The starting design was an antibody Fv, a pair of heavy-chain and light-chain variable domains, set against a helix-turn-helix transcriptional regulator from Microvirga. The target sequence may represent just one domain of that protein.

Target: MMLTHQKLWQAIDTVAENCSLTASGLARKCGLDATTFNASKRISPDGRERWPSTETLSKVLEVAGMDLVAFGELVNSLPENPKPQPQKRRREIVQEAAKA

Starting design: VH: EVQLQESGPSLVKPSQTLSLTCSVTGDLVKFHKWSWIRKFPGNKLEYMGYILNPGSIYYHPSLKSRISITRDTSKNQYYLQLNSVTTEDTATYYCARGTLAYWGQGTSVTVSS VL: DIVLTQSPATLSVTPGDSVSLSCRASQSVDEGLHWYQQKSHESPRLLIKYASTLQSGIPSRFSGSGSGTDFTLSINSVETEDFGMYFCQQSYTDSSTFGGGTKLEIK

Backbone model:
């Protein structure tokens, strides 16, 4: 069972829900900028996956009162979507539309 | 799809213990916060408490002496026990998850001789 | 416990009217206030979470506002399916509480 970007962020969202917090609420409880866990910060504009640091994850677990074993069990319980098939890059699609 | 279903007796005698089960499908009880809520005649809602895990359980202060919320992760169920019931415990009982976006259908319980 | 006071107790309107329902907390609950609808013979349905966030699948005619102690649920152009009970709930503390409800009924 592998840790993936999707599973990690789903687990963080589950932690927030279990603490009765929004993503911004959890970030603030962790002593972080309120936008740290926003969906827009999880993937960069060029489509690259953004992962929290291990230091950030440690703060999340501390707020949740959760040890690493429990967090690992949570992560492993989440469904893993198949990887998307290759598609044209966004820049290439915009370029094709402009030629029309 | 997360689904919750309450089950248990519809009639309980005063001074007895009310025992209810919430059966969960579409999600795992182990990894979420699970609540019990009741609605009295007259449309008054009371948040009874929740269980996240055995070390994280909360009860409404007015119920602390009588209430127990437990879970069985192998059966994917969680439970309400309410001791020493009176007619004032007559209500519709609901199980719910998390920020209460997912609710069971509710089960009507009458406390009567 | 934090007491939530909802007003009015009953609101009689015609479909198409716009309405506002009030929930006042006895002490600050920050933004930890949620709104539910309950129709006859149905379970409560979450409408608004954390004062102003519309729950997925809820029509955009519903909106919420406020923070601290004063909160408002607004329904723009009430539809026939909107009649029923409306409750606020605070989850700011673990000992969560509900308001007494507002009945929205047809005039």
């Amino acid at each position: 069972m592998m840790l993936t970007h999707q599973k990690l962020w789903q687990a963080i969202d589950t932690v927030a829900e279990n603490c009765s917090l929004t993503a911004s609420g959890l970030a603030r409880k962790c002593g972080l900028d309120a936008t740290t866990f926003n969906a827009s910060k999880r993937i960069s504009p060029d489509g690259r996956e953004r992962w929290p640091s291990t230091e950030t994850l440690s703060k999340v677990l501390e707020v949740a009162g959760m040890d690493l074993v429990a967090f690992g069990e949570l992560v492993n319980s989440l469904p893993e979507n198949p990887k998307p098939q290759p598609q044209k890059r966004r820049r290439e699609i915009v370029q094709e539309a402009a030629k029309a | 799809e997360v689904q919750l279903q309450e089950s248990g007796p519809s009639l309980v005698k005063p001074s007895q213990t009310l025992s209810l089960t919430c059966s969960v499908t579409g999600d795992l009880v182990k990894f979420h916060k699970w609540s019990w809520i009741r609605k009295f005649p007259g449309n008054k809602l009371e948040y009874m408490g929740y269980i996240l895990n055995p070390g994280s359980i909360y009860y409404h202060p007015s119920l602390k002496s009588r209430i127990s919320i437990t879970r069985d992760t192998s059966k994917n169920q969680y439970y309400l026990q309410l001791n020493s019931v009176t007619t004032e415990d007559t209500a519709t009982y609901y199980c719910a998850r998390g920020t209460l976006a997912y609710w069971g259908q509710g089960t009507s319980v009458t406390v009567s001789s | 416990d934090i007491v939530l006071t909802q007003s009015p107790a009953t609101l009689s309107v015609t479909p198409g009217d716009s309405v506002s329902l009030s929930c006042r907390a006895s002490q600050s609950v920050d933004e930890g206030l949620h709104w539910y609808q309950q129709k006859s013979h149905e379970s409560p349905r979450l409408l608004i979470k954390y004062a102003s966030t519309l729950q997925s699948g809820i029509p955009s005619r519903f909106s919420g506002s406020g923070s601290g102690t004063d909160f408002t649920l607004s329904i723009n152009s009430v539809e026939t399916e909107d009649f029923g009970m409306y409750f606020c709930q605070q989850s700011y503390t673990d000992s969560s509480t509900f308001g007494g409800g507002t009945k929205l009924e047809i005039k």

All structures and binding outcomes described here were computed, and none was measured. Residues are numbered sequentially along each chain, not by an antibody numbering scheme.

The heavy chain sat mainly on helical parts of the target. In CDR-H1, heavy-chain F31 laid its ring against target E73, L74 and S77, while heavy-chain K30 formed a salt bridge with target E73. The backbones of heavy-chain F31 and K33 both hydrogen-bonded to target N18. That lysine also rested against target N18 and made hydrogen bonds to its backbone and to target S20. Heavy-chain L52, in CDR-H2, leaned on the same asparagine, and heavy-chain R97, in CDR-H3, paired with target E17. From CDR-L2, light-chain Y50 covered the target loop formed by S20, L21 and T22.

## Variant 1: heavy-chain L52N

Heavy-chain L52N was predicted to weaken binding to the target greatly. Leucine had offered a nonpolar surface to target N18. Asparagine is similar in size but polar, and with it the complex could not be modelled reliably, so there were no new contacts to inspect. In this background, the amide may have failed to make up for the lost packing. The starting design remained the running best.

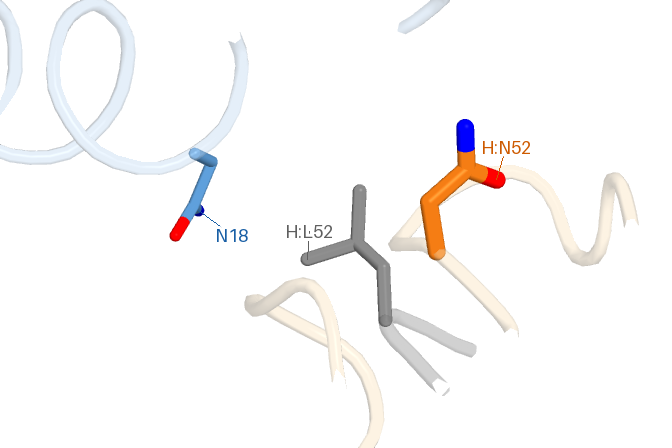
Heavy-chain L52N is shown beside target N18, with the old side chain in gray, the new one in orange and the target in blue. These views use one predicted model apiece and draw its polar contacts as dashes; the description keeps to bonds found in a majority of the models.

## Variant 2: heavy-chain F31K and R97T

In the variant with heavy-chain F31K and R97T, predicted recognition of the target was far poorer. One swap put a flexible, charged side chain where a ring had lain against target E73, L74 and S77. The other removed the positive partner of target E17. No dependable placement emerged, and either loss could have been responsible. Neither swap was kept.

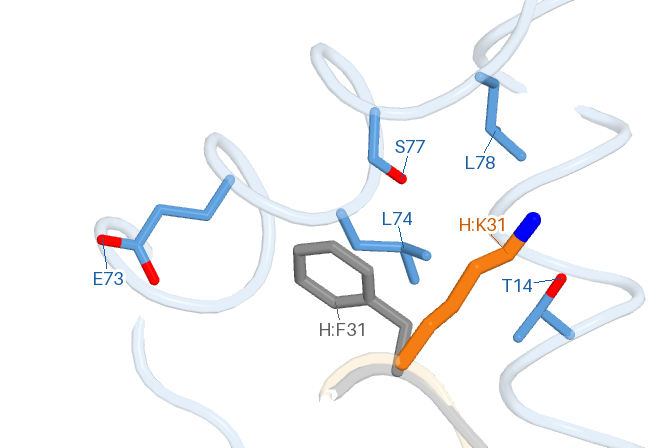
Heavy-chain F31K is shown with the variant laid onto the earlier design's pose, near target T14, E73, L74, S77 and L78.

## Variant 3: heavy-chain F31D

With heavy-chain F31D, the complex was expected to be much less stable. Aspartate kept the backbone hydrogen bond to target N18, still touched target L74 and formed a hydrogen bond with target S77. However, the packing against target E73 and S77 disappeared, the binder shifted, and heavy-chain K30 lost its salt bridge to target E73.

A small acidic side chain probably suited this patch poorly because it covered less surface and brought negative charge near a glutamate. One new hydrogen bond did not appear to compensate, and the swap was dropped.

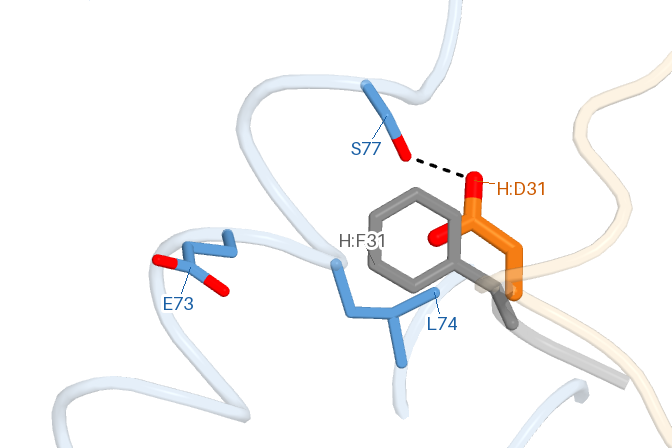
Heavy-chain F31D is shown with target E73, L74 and S77.

## Variant 4: light-chain A51I

After light-chain A51I, binding improved, at least in prediction. Neither alanine nor isoleucine at this CDR-L2 position made lasting contact with the target. The gains appeared in CDR-L1, where light-chain D30 and E31 both formed salt bridges with target R28, and light-chain E31 also hydrogen-bonded to target T22.

The larger, branched side chain may have adjusted the packing between the light-chain loops, bringing two existing acidic residues within reach of the target. This variant became the running best.

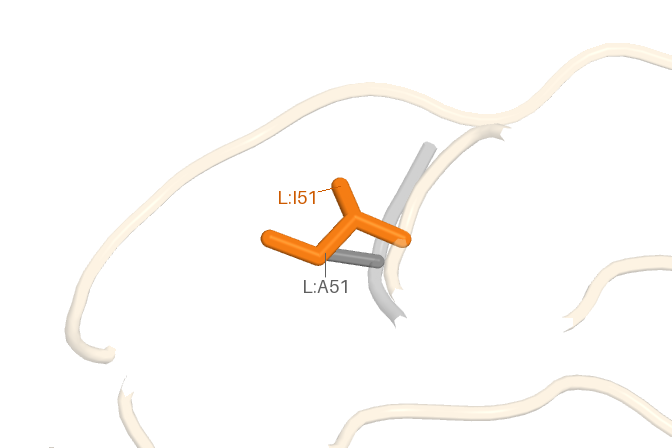
Light-chain A51I is shown with no target residue close enough to be drawn.

## Variant 5: heavy-chain K33N and R97H

Versus the running best, the variant with heavy-chain K33N and R97H was predicted to bind far worse. The lysine had engaged target N18 and S20, and the arginine had paired with target E17. Both replacements are shorter, and neither normally carries a full positive charge, so they plausibly could not sustain this polar network. The binder found no trustworthy position, and the two effects could not be separated. Both swaps were discarded.

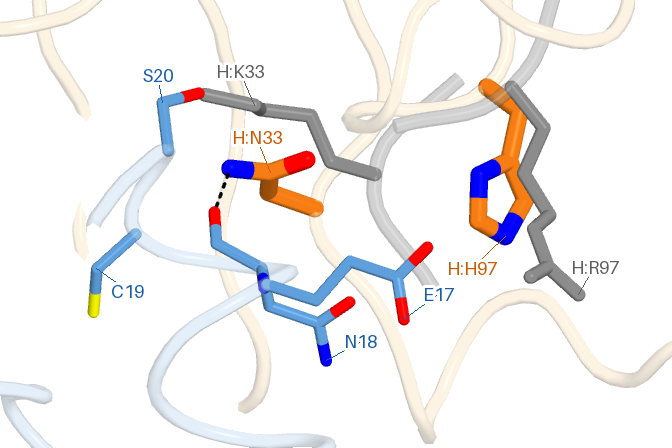
Heavy-chain K33N and R97H are shown with target E17, N18, C19 and S20.

## Variant 6: heavy-chain G98T

Heavy-chain G98T left predicted binding essentially unchanged. Glycine at this CDR-H3 position had only grazed target E17, and threonine grazed target E17 and S20. There seemed to be room for a small side chain, but it found no substantial interaction. The running best kept its glycine.

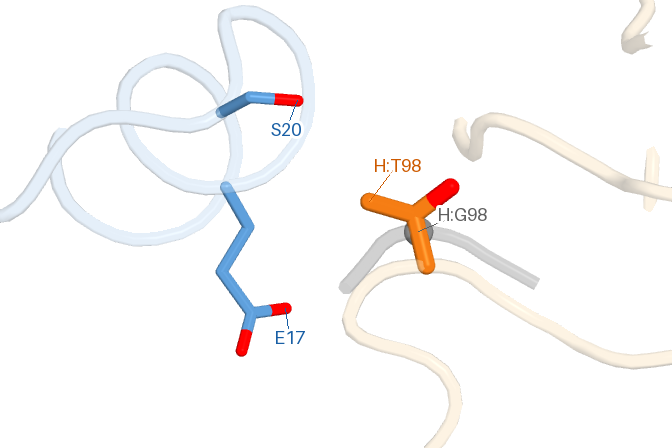
Heavy-chain G98T is shown near target E17 and S20.

## Variant 7: heavy-chain L52N and light-chain S91T

In the variant combining heavy-chain L52N with light-chain S91T, modelled recognition of the target was better. The asparagine exchanged leucine's packing against target N18 for a hydrogen bond to that residue's backbone. In CDR-L3, light-chain position 91 only brushed target S20, whether it held serine or threonine.

The same heavy-chain swap had fared very badly in variant 1. Here it was accompanied by light-chain A51I and S91T, either or both of which may have helped position the amide, although the contacts did not show how. Its value evidently depended on the surrounding sequence. Both new swaps joined light-chain A51I in the running best.

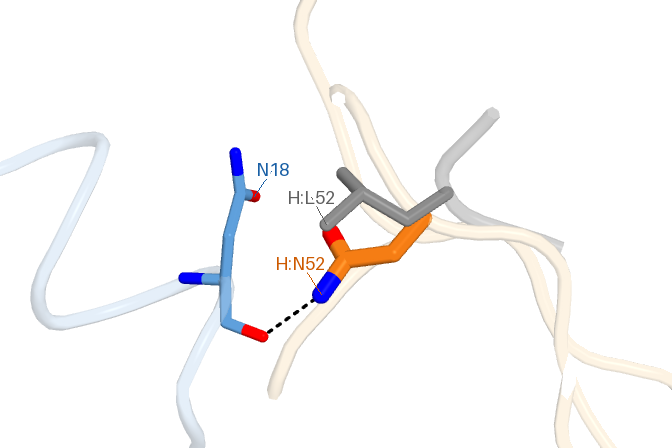
Heavy-chain L52N is shown next to target N18.

## Variant 8: light-chain Y50L

Once the binder acquired light-chain Y50L, the computed complex was far less stable. In the running best, tyrosine lay across target S20, L21 and T22 and also hydrogen-bonded to the backbone of target L21. Leucine is hydrophobic but has neither a flat ring nor a hydroxyl, and it yielded no convincing arrangement of the complex. Nonpolar bulk alone seemed insufficient for this loop, and tyrosine stayed.

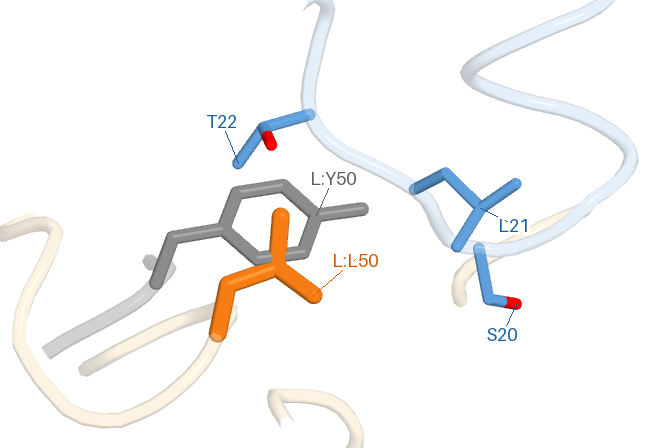
Light-chain Y50L is shown with target S20, L21 and T22.

## Variant 9: heavy-chain R97Y

Binding after heavy-chain R97Y was sharply reduced, according to the prediction. The salt bridge to target E17 vanished, and tyrosine made no persistent contact in its place. Two hydrogen bonds to the target backbone also went, from heavy-chain N52 to target N18 and from light-chain Y50 to target L21.

This variant isolated a position previously changed only in pairs. It suggested that the arginine both matched a target charge and steadied neighboring contacts. The arginine was retained.

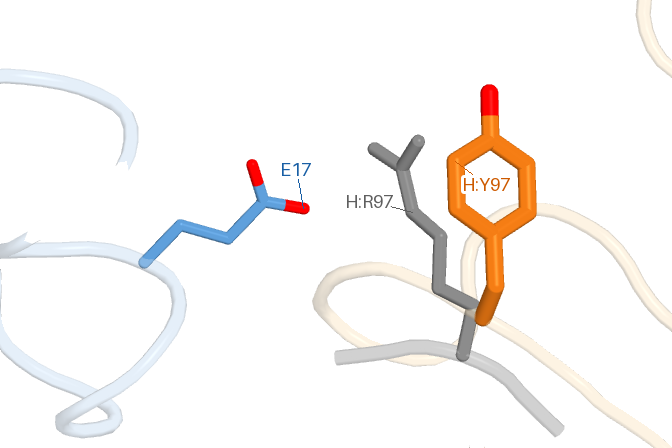
Heavy-chain R97Y is shown with target E17.

## Variant 10: heavy-chain F31Y and light-chain Y50T

Compared with the running best, the variant carrying heavy-chain F31Y and light-chain Y50T was expected to bind much worse. The first swap added a hydroxyl to the ring facing target E73, L74 and S77, and the second removed the ring covering target S20, L21 and T22. The resulting model was too uncertain to interpret. Variant 8 made the light-chain swap a reasonable suspect, but heavy-chain F31Y was never tested alone. Neither was carried forward.

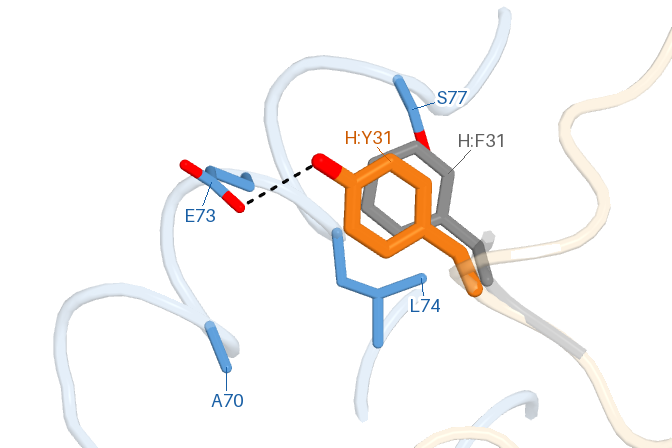
Heavy-chain F31Y is shown among target A70, E73, L74 and S77.

## Variant 11: heavy-chain T99I

Heavy-chain T99I left computed binding about where it was. Threonine in CDR-H3 had made only glancing contact with target E17, whereas isoleucine settled against target S20. Nonpolar contact with a small, polar loop residue may simply have been worth little. The swap was not adopted.

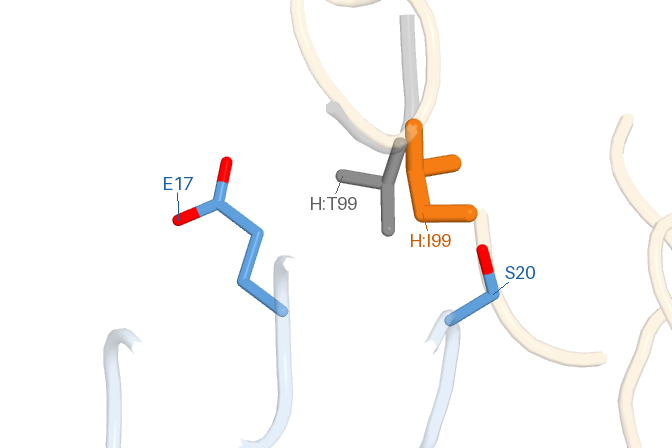
Heavy-chain T99I is shown beside target E17 and S20.

## Variant 12: heavy-chain T99L

In the heavy-chain T99L variant, predicted recognition was intact but no better. Leucine, like threonine, scarcely reached target E17. Together with variants 6 and 11, this suggested that heavy-chain positions 98 and 99 formed a tolerant edge of the interface. Threonine remained.

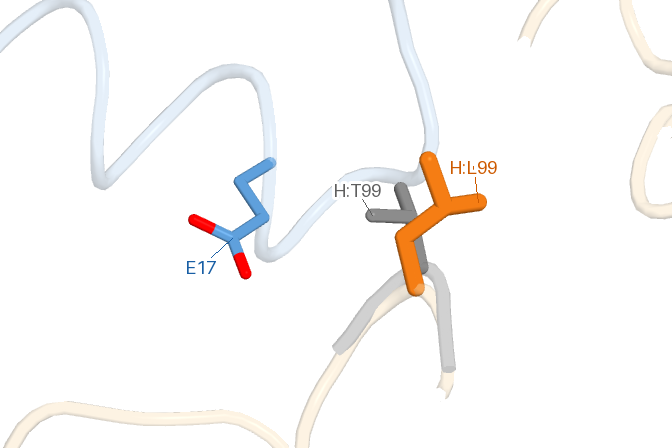
Heavy-chain T99L is shown near target E17.

## Variant 13: heavy-chain N52V and light-chain Y50R

With heavy-chain N52V and light-chain Y50R, the complex was predicted to be much less stable. Valine lost the hydrogen bond to the backbone of target N18 and only skimmed target A64, G65 and M66. Arginine still lay along target S20, L21 and T22, but without tyrosine's hydrogen bond to the loop backbone.

The binder also shifted. Heavy-chain T99 now pressed against target E17, and light-chain E31 gained packing with target L21 and a hydrogen bond to the backbone of target T22. Meanwhile, heavy-chain K30 lost its salt bridge to target E73, and heavy-chain K33 lost its packing and its backbone hydrogen bond with target N18. The new contacts apparently counted for less than the old ones, though neither swap could be blamed alone. Both were rejected.

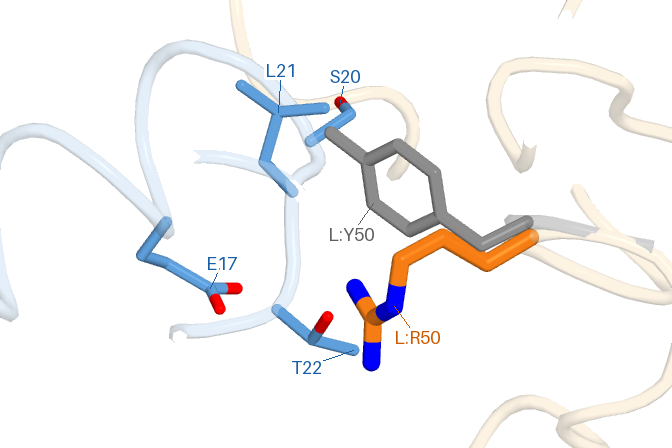
Light-chain Y50R is shown with the old binder laid onto the new pose, near target E17, S20, L21 and T22.

## Variant 14: heavy-chain L28H and light-chain Y50N

After heavy-chain L28H and light-chain Y50N, modelled binding was greatly reduced. The CDR-H1 leucine had hardly met target S77, whereas the tyrosine had spanned target S20, L21 and T22. Asparagine can form hydrogen bonds but cannot cover as much surface, so the missing ring was the likelier cause. With two swaps and no reliable structure, that remained an inference. The running best stood.

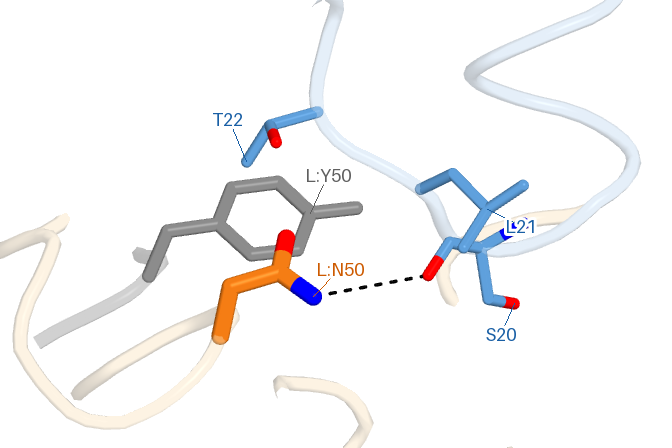
Light-chain Y50N is shown beside target S20, L21 and T22.

## Variant 15: heavy-chain H32R

Versus the running best, the heavy-chain H32R variant was predicted to bind better. Histidine in CDR-H1 had made only faint contact with target T14 and N18. Arginine lay against target T14 and formed a salt bridge with target E17, which also kept its pairing with heavy-chain R97. Greater reach and a dependable positive charge probably let this underused position join the interface. The swap was kept.

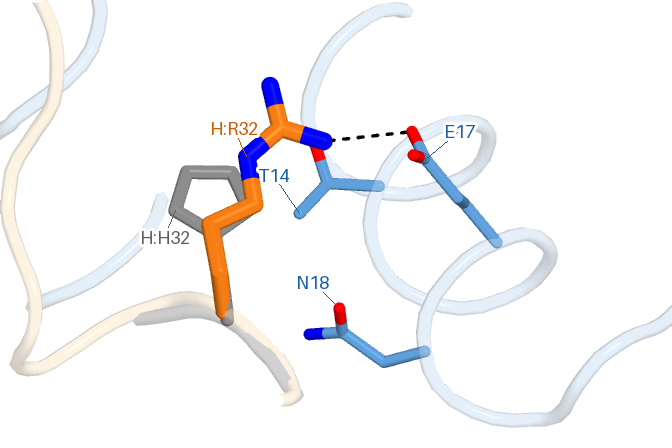
Heavy-chain H32R is shown with target T14, E17 and N18.

## The overall best design

Variant 15 was the best design overall, and its sequence was: VH: EVQLQESGPSLVKPSQTLSLTCSVTGDLVKFRKWSWIRKFPGNKLEYMGYINNPGSIYYHPSLKSRISITRDTSKNQYYLQLNSVTTEDTATYYCARGTLAYWGQGTSVTVSS VL: DIVLTQSPATLSVTPGDSVSLSCRASQSVDEGLHWYQQKSHESPRLLIKYISTLQSGIPSRFSGSGSGTDFTLSINSVETEDFGMYFCQQTYTDSSTFGGGTKLEIK

It carried heavy-chain H32R and L52N with light-chain A51I and S91T, and was predicted to bind far better than the starting design. Its interface was modelled with confidence and also included packing of heavy-chain P54 against target M66 and of light-chain E31 against target T22.

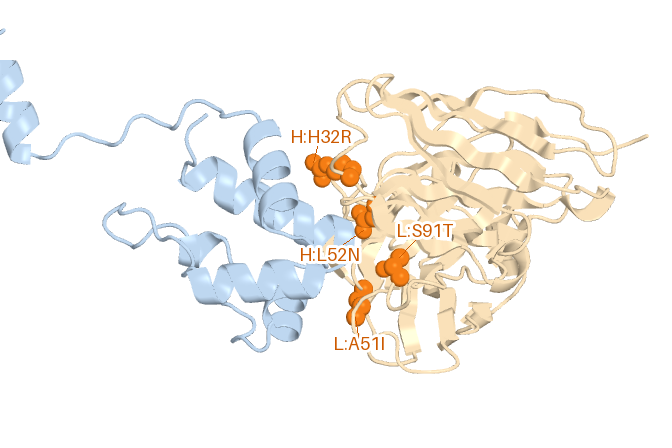
The whole final complex is shown with the target in pale blue, the binder in pale orange and the side chains that differ from the start as orange spheres.

## What the predictions favored

The predictions favored two aromatic contacts: heavy-chain F31 against target E73, L74 and S77, and light-chain Y50 across target S20, L21 and T22, with a hydrogen bond to that loop's backbone. They also favored matching charges. Long, positive side chains suited the target's glutamates, with heavy-chain R32 and R97 at target E17 and heavy-chain K30 at target E73, while acidic light-chain D30 and E31 met target R28, apparently helped by isoleucine at light-chain 51.

Around target N18 and S20, the preferred design used hydrogen bonds from heavy-chain K33 and N52, though that asparagine was favored only alongside light-chain I51 and T91. The swaps tried at heavy-chain 98 and 99 made little difference.

The changes to avoid were an acid at heavy-chain 31, loss of the arginine at heavy-chain 97 and loss of the tyrosine at light-chain 50. Replacing heavy-chain K33 was also suspect, though it was tested only in a pair. Predicted gains came from preserving these central residues and changing the positions around them, in ways that added salt bridges and hydrogen bonds.